# Antibody Fv designs against a KaiB domain-containing protein

The binder covers a mixed surface on a KaiB domain-containing protein from Hymenobacteraceae: strands bearing hydrophobic and polar side chains, and a loop and helix rich in charged ones.

Target: MHVFQLYINGHSPNSIEAVDTLLKICRENLNGNYQLDIIDIQKEPDKAEEAGIIAIPTLIRIAPTPVNRIIGALNVRSRVLAGLGIPSMHK

Starting Fv: VH: EVQLVESGGGLVQPGGSLRLSCAASGFTLFLYRMSWVRQAPGKGLEWVSLISYKGTKTYYADSVKGRFTISRDNSKNTLYLQMNSLRAEDTAVYYCARVPGSYTENQRSVWGQGTLVTVSS VL: DIQMTQSPSSLSASVGDRVTITCQASQDIIDVLNWYQQKPGKAPKLLIYDADSLETGVPSRFSGSGSGTDFTFTISSLQPEDIATYYCQQLRRAPYTFGQGTKVEIK

A model of the two together, with the target as the first chain:
């Protein structure tokens, strides 16, 4: 079971790309076996502070352990897959 | 099935203490912000307290600040509310609730059925 | 703290009527506002999140609108099972305050 948190800043282009990329990866690779929360720091700044978010977008994989953070370049599918430990089928 | 079940309510005298528990099943509690919400008989909902994802941040309504403590035990998948220096106005049904997320594809809102706390002489 | 003023406190309407409930925030909350339904003896149930988004499994006769400080909740065609008390809640900044509630009854 994968558990993710994605911190974004409104509808900025980088945030839109990060959401689209992550949703595609989850749908194509995880077969519904995941939990995803997308947090807009403009709307919910308390959540970003609680999580220690210093850059946007940031993706946190909570599970499986160990906890991992991916900051920036979240529009690059292969980087997101590698950072999440999901095997890439595209070589 | 995703569930929250509160327990620990009862009758207590003013100035007394009570500890409420909220047991989670079907999901991992510590991955969510969790809250306590109360409702006095015949009255509306009142937000009481919140605990952050990691448990490192806690928030309280002014009416309970300094008297109530929210906490969690990850090994037991359980949320707690320690209530000290209880007053008659604390009489209510206490709900634990998973704070609604923005983008989750799963059920966003989970509430327990509540546990009654009565503070009376 | 952000205060939520909900109106009316109660209303009666006939089956099939359009019902409208409002909430006003004392500060800008963007769209970080939820609407709940609570039936007697039961826990609240989320209907609308982020002002205008329908929770999964909630009938389409329920809707929400607004942003900033003024928010509206609508039942387009009131049904007998909609007898309940409705609450708004802001989640922009703690404390995450509720409106006072609106009791909806059938004539």
């Amino acid at each position: 079971m994968h558990v993710f948190q994605l911190y974004i800043n409104g509808h900025s282009p980088n945030s839109i790309e990060a959401v689209d990329t992550l949703l595609k990866i989850c749908r194509e690779n995880l077969n519904g076996n995941y939990q995803l929360d997308i947090i807009d720091i403009q709307k919910e700044p308390d959540k970003a502070e609680e999580a220690g978010i210093i850059a946007i977008p940031t993706l946190i994989r909570i599970a499986p352990t160990p906890v991992n953070r991916i900051i920036g370049a979240l529009n690059v599918r292969s980087r997101v897959l590698a950072g999440l430990g999901i095997p890439s089928m595209h070589k | 099935e995703v569930q929250l079940v509160e327990s620990g309510g009862g009758l207590v005298q003013p100035g007394g203490s009570l500890r409420l528990s909220c047991a989670a099943s079907g999901f991992t509690l510590f991955l969510y912000r969790m809250s306590w919400v109360r409702q006095a008989p015949g009255k509306g909902l009142e937000w009481v307290s919140l605990i952050s994802y990691k448990g490192t941040k806690t928030y309280y309504a002014d009416s309970v600040k300094g008297r109530f403590t929210i906490s969690r035990d990850n090994s037991k998948n359980t949320l707690y509310l320690q209530m000290n220096s209880l007053r008659a106005e604390d009489t209510a049904v206490y709900y634990c609730a998973r704070v609604p997320g923005s983008y989750t594809e799963n059920q966003r809102s989970v509430w327990g059925q509540g546990t009654l706390v009565t503070v009376s002489s | 703290d952000i205060q939520m003023t909900q109106s009316p406190s109660s209303l009666s309407a006939s089956v099939g009527d359009r019902v409208t409930i409002t909430c006003q925030a004392s500060q800008d909350i963007i769209d970080v506002l939820n609407w709940y339904q609570q039936k007697p003896g039961k826990a609240p149930k989320l209907l609308i999140y982020d002002a205008d988004s329908l929770e999964t499994g909630v009938p389409s006769r329920f809707s929400g609108s607004g942003s900033g400080t003024d928010f509206t909740f609508t039942i387009s065609s009131l049904q007998p099972e909609d007898i309940a008390t409705y609450y708004c809640q802001q989640l922009r900044r703690a404390p995450y305050t509720f409106g006072q509630g609106t009791k909806v009854e059938i004539k």

Numbering runs sequentially along each chain. Binder residues are marked VH or VL, and unmarked residues belong to the target. Each design is built on and compared with the template, the best design so far. All structures and effects on binding are computer predictions, not measurements.

1. VL Ala94Glu, in CDR-L3, is predicted to bind worse than the starting template. The alanine only grazes Asp46, and the glutamate variant cannot be placed with confidence. Repulsion between neighbouring carboxylates is a plausible cause.

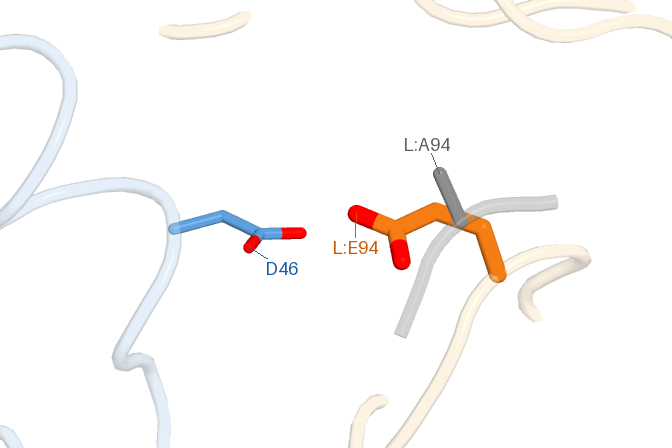
VL Ala94Glu beside Asp46, with the old side chain gray, the new one orange and the target residue blue. These views use one predicted model apiece and draw its polar contacts as dashes; the description keeps to bonds found in a majority of the models.

2. VH Tyr53Arg with VL Leu91Arg is predicted to bind far better. In CDR-H2, VH position 53 trades a hydrogen bond to Asp37 for packing against Ile62. In CDR-L3, the leucine hardly reaches Glu44, whereas the longer, positive arginine forms a salt bridge with it. VH Tyr59 gains contact with Asp46 and VL Ile30 with Gln42, while VL Arg92 loses a hydrogen bond to the Lys43 backbone. The charge pair may help, but neither swap is tested alone. Both enter the template.

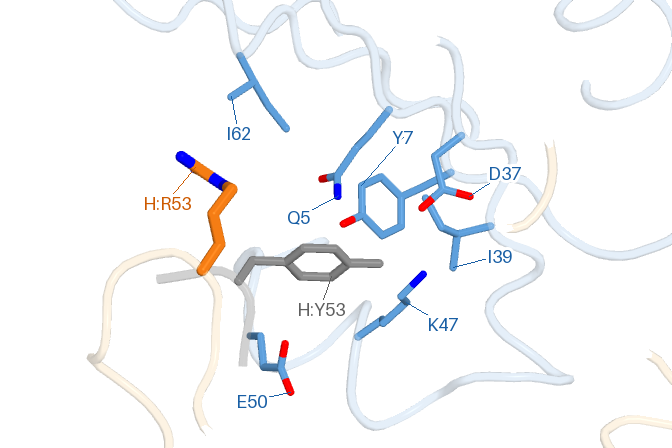
VH Tyr53Arg among target residues including Asp37, Glu50 and Ile62.

3. VL Val32Tyr, in CDR-L1, scores far below the template. The valine rests against Lys43, and with tyrosine no reliable pose emerges. The space beside this target loop may be too tight for an aromatic ring.

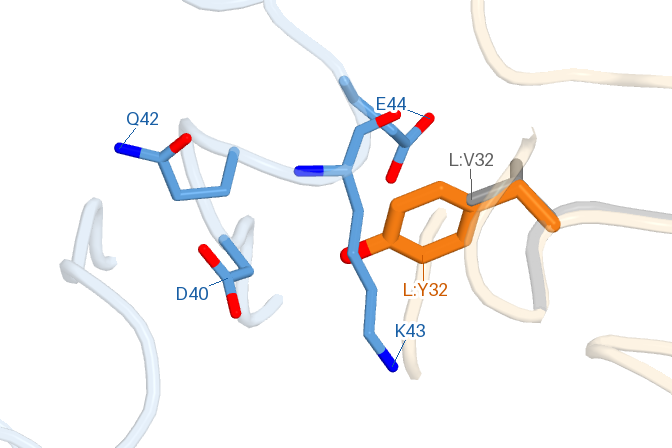
VL Val32Tyr laid onto the template's pose, near Asp40, Gln42, Lys43 and Glu44.

4. VH Ser52Thr with VH Arg53Tyr gives a poorer predicted binder. Threonine lies against Glu50 as serine does, and the restored tyrosine takes over arginine's contact with Ile62. Elsewhere, CDR-H3 gains hydrogen bonds to Tyr34 and Ile38, but packing contacts with Val3, Gln42 and Asp46 are lost. The local contacts do not explain the decline, and neither swap is kept.

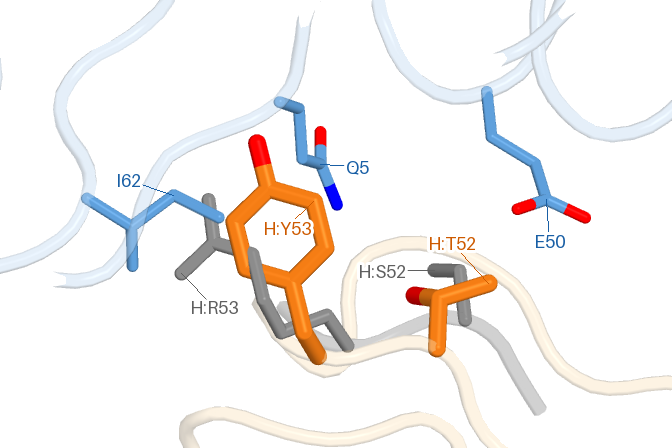
VH Arg53Tyr and VH Ser52Thr with Gln5, Glu50 and Ile62.

5. VH Ser102Asn, in CDR-H3, leaves predicted binding about the same. Both small polar residues make a backbone hydrogen bond with Asp37, which may be why the exchange matters little. The template keeps serine.

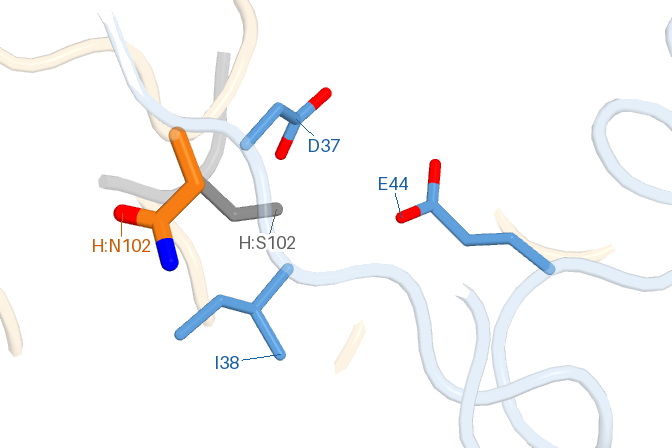
VH Ser102Asn near Asp37, Ile38 and Glu44.

6. VH Tyr59Thr with VL Arg92Ser is predicted to impair binding severely. In the template, the CDR-H2 tyrosine lies against Asp46 and Glu50 on the helix and hydrogen-bonds to Glu50, while the CDR-L3 arginine bonds to the Gln42 backbone. The variant has no dependable pose. Both replacements may be too short to reach these partners, but their effects cannot be separated.

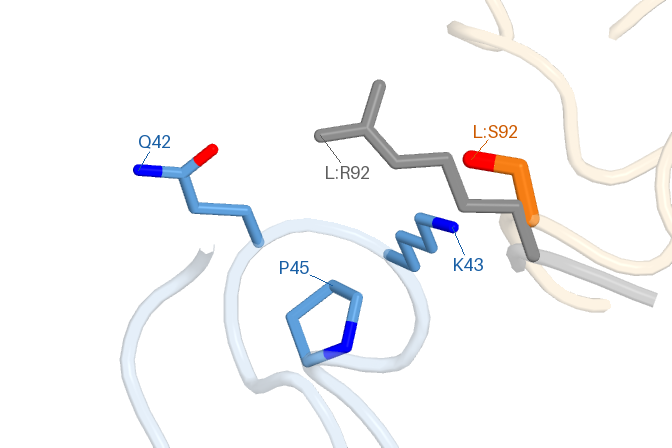
VL Arg92Ser beside Gln42, Lys43 and Pro45.

7. VL Arg92Asp alone is predicted to bind far worse, and its placement is uncertain. Arginine can donate a hydrogen bond to the Gln42 backbone, which a short, negative aspartate side chain cannot do. Nearby Glu44 may also repel the new charge.

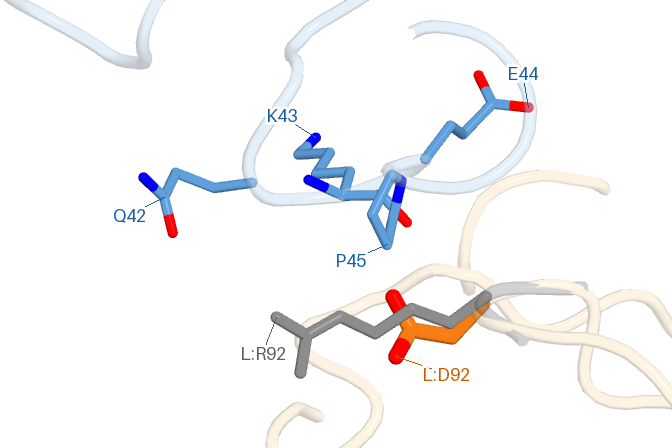
VL Arg92Asp laid onto the template's pose, near Gln42, Lys43, Glu44 and Pro45.

8. VH Tyr59Ala with VL Arg93Leu scores far below the template. In CDR-L3, leucine preserves arginine's packing against Pro45. Alanine, however, keeps none of tyrosine's hold on Asp46 and Glu50. VH Ser52 also leaves Glu50, and VH Lys57 loses its salt bridge to Glu49. The contacts point toward the missing ring, though the paired swaps leave this an inference.

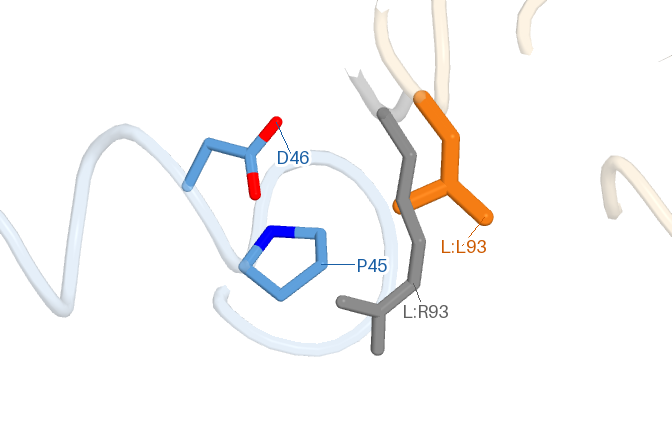
VL Arg93Leu with Pro45 and Asp46.

9. VH Tyr103Asn with VL Tyr96Trp makes a much poorer predicted binder. The CDR-H3 tyrosine packs against Ile38, whereas asparagine merely brushes Leu36. The CDR-L3 tyrosine hydrogen-bonds to Asp46, whereas tryptophan, bulkier and without a hydroxyl, finds no lasting contact. Either loss could contribute.

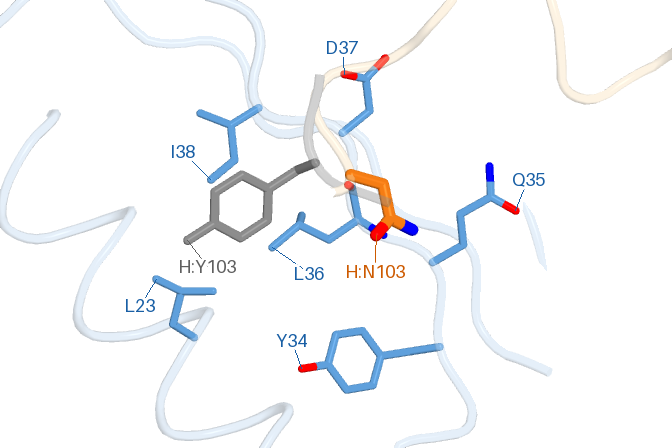
VH Tyr103Asn near Leu23 and the strand from Tyr34 to Ile38.

10. VL Tyr96Ile is predicted to impair binding. Isoleucine cannot replace the hydrogen bond to Asp46 and makes no stable target contact. VL Arg92 gains packing against Lys43, but VH Tyr59 loses Asp46 and VH Lys57 its bridge to Glu49. This single swap suggests that the tyrosine helps seat both chains on the acidic helix.

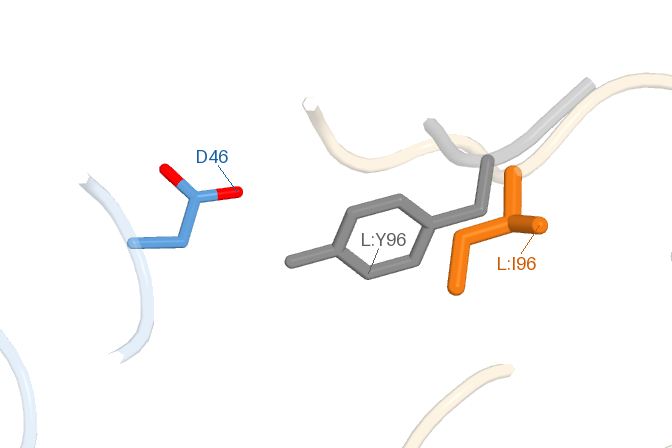
VL Tyr96Ile beside Asp46.

11. VH Tyr59Phe with VH Gly101Arg is predicted to bind far worse. Phenylalanine lacks only the hydroxyl, yet holds neither Asp46 nor Glu50. In CDR-H3, where glycine just grazes Asp37, arginine packs against it and hydrogen-bonds to Gln35. Meanwhile, VH Tyr32 loses its own bond to Gln35 and VL Tyr96 its bond to Asp46. The missing hydroxyl, crowding by arginine, or both may be responsible.

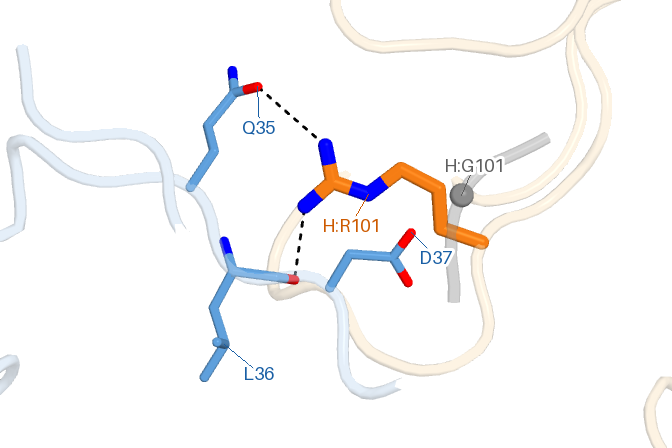
VH Gly101Arg alongside Gln35, Leu36 and Asp37.

12. VL Ile30Tyr, in CDR-L1, is predicted to improve binding. Tyrosine covers Gln42 and Lys43 as isoleucine does, and its neighbours gain packing: VL Val32 against Glu44, and VL Arg92 against Lys43 and Pro45. A broad ring may fit these long target side chains better and settle VL against the loop. The swap joins the template.

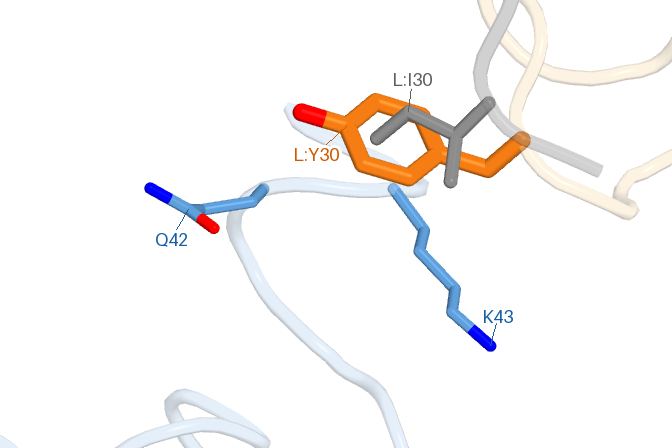
VL Ile30Tyr with Gln42 and Lys43.

13. VH Ser52Thr alone scores below the new template. Contact with Glu50 persists, but VH Tyr59 and VL Tyr96 both stop packing against Asp46. Threonine's extra methyl group may shift the fit along the helix, which could also have contributed in design 4.

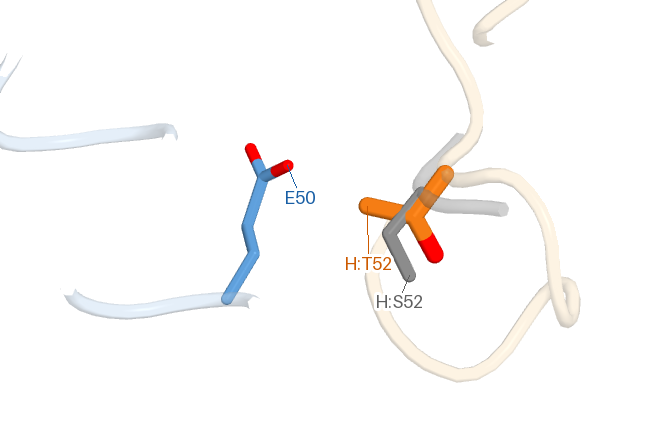
VH Ser52Thr beside Glu50.

14. VH Leu31Ile with VH Ser52Thr is a poorer predicted binder. In CDR-H1, isoleucine covers the same hydrophobic pair as leucine, Val3 and Ile62, and threonine still meets Glu50. VH Ser102 gains a bond to the Ile38 backbone, but VL Tyr96 again loses packing against Asp46. The threonine could account for the decline, leaving the isoleucine's effect unclear.

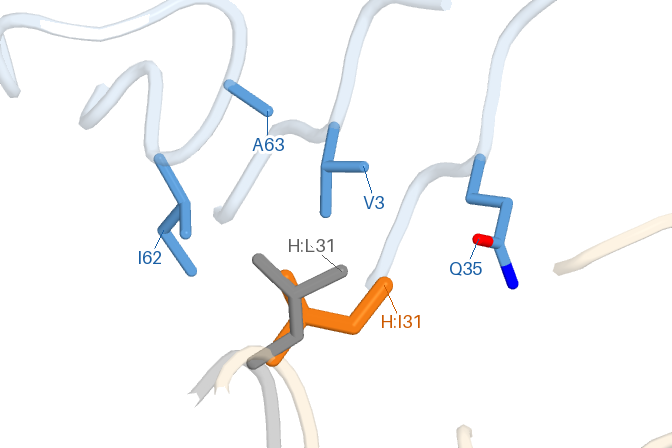
VH Leu31Ile among Val3, Gln35, Ile62 and Ala63.

15. VH Phe30Arg with VH Ser52Thr is predicted to bind worse. The CDR-H1 phenylalanine rests on Ile62, while arginine only skims Ile62 and Thr65. Threonine stays against Glu50. CDR-H3 gains contacts with Tyr34, Gln35 and Glu44 but loses a bond to the Leu36 backbone, and packing contacts with Asp46 and Glu50 are lost elsewhere. With threonine present, any cost of removing the ring is uncertain.

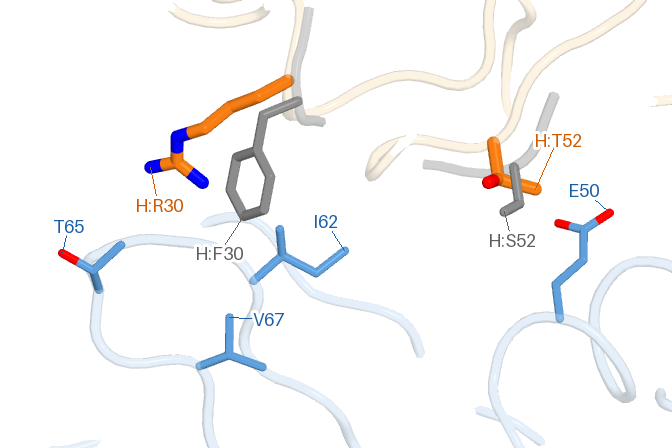
VH Phe30Arg and VH Ser52Thr with Glu50, Ile62, Thr65 and Val67.

16. VH Leu50Glu, in CDR-H2, scores below the template. Leucine lightly touches the target's Glu50, whereas glutamate makes no persistent contact. VH Arg33 no longer sits close to the like-charged Lys47, but VL loses packing contacts with Lys43 and Asp46. Another negative charge probably suits this acidic helix poorly.

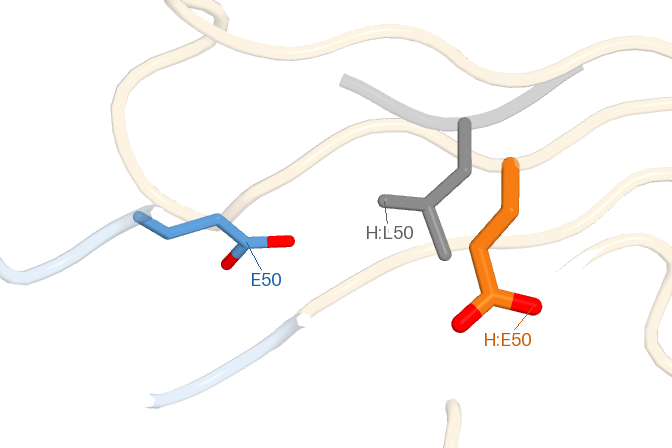
VH Leu50Glu beside the target's Glu50.

17. VH Glu105Met with VL Arg92Tyr is predicted to impair binding. In CDR-H3, methionine exchanges glutamate's contact with Gln35 for hydrophobic packing against Leu23 and Leu36, plus a backbone bond to Leu36. Its neighbours gain bonds to Ile38 and Glu44. The VL tyrosine retains packing against Lys43 and Pro45 but lacks arginine's bonds to the Gln42 and Lys43 backbone. VH Tyr103 also loses Leu36, and VL Val32 loses Glu44. The losses may outweigh the gains, though neither swap is isolated.

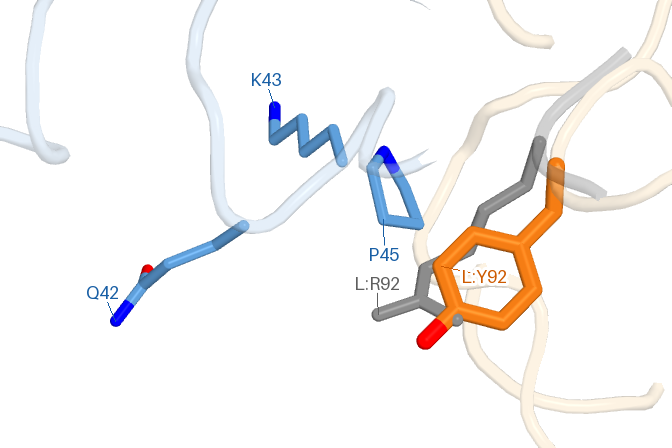
VL Arg92Tyr with Gln42, Lys43 and Pro45.

The best overall is design 12, carrying VH Tyr53Arg, VL Leu91Arg and VL Ile30Tyr. It is predicted to bind far better than the start, with moderate confidence in its modelled interface.

Final Fv: VH: EVQLVESGGGLVQPGGSLRLSCAASGFTLFLYRMSWVRQAPGKGLEWVSLISRKGTKTYYADSVKGRFTISRDNSKNTLYLQMNSLRAEDTAVYYCARVPGSYTENQRSVWGQGTLVTVSS VL: DIQMTQSPSSLSASVGDRVTITCQASQDIYDVLNWYQQKPGKAPKLLIYDADSLETGVPSRFSGSGSGTDFTFTISSLQPEDIATYYCQQRRRAPYTFGQGTKVEIK

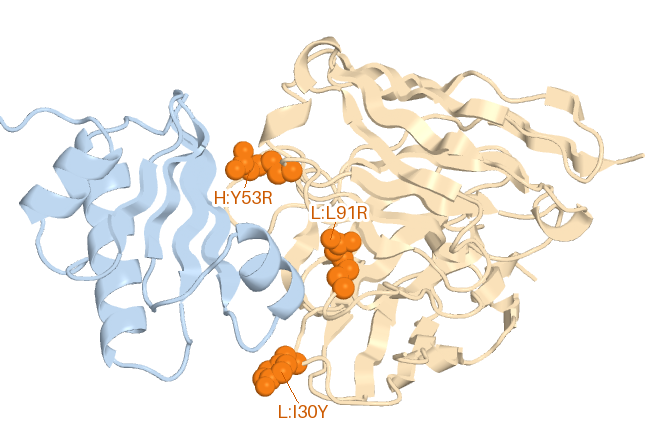
The final complex, with the target pale blue, the binder pale orange and side chains that differ from the start as orange spheres.

On the acidic helix, the predictions favor tyrosines that both pack and donate hydrogen bonds: VL Tyr96 to Asp46 and VH Tyr59 to Glu50, although the latter is only tested in paired swaps. Small VH Ser52 fits alongside, while VH Arg33 and VH Lys57 supply salt bridges. At the Gln42 to Glu44 loop, they favor aromatic VL Tyr30, compact VL Val32 and the long donor VL Arg92. VL Arg91 and VH Arg53 are favored as a pair. On the strands, the best model places hydrophobic VH Phe30 and VH Leu31 on the Val3 and Ile62 patch, and VH Tyr103 against Leu36 and Ile38.

The predictions disfavor acidic side chains at VH position 50 and VL positions 92 and 94, a bulky ring at VL position 32, and threonine at VH position 52. In these designs, extra contacts on the strands do not make up for a loosened predicted hold on the loop and helix.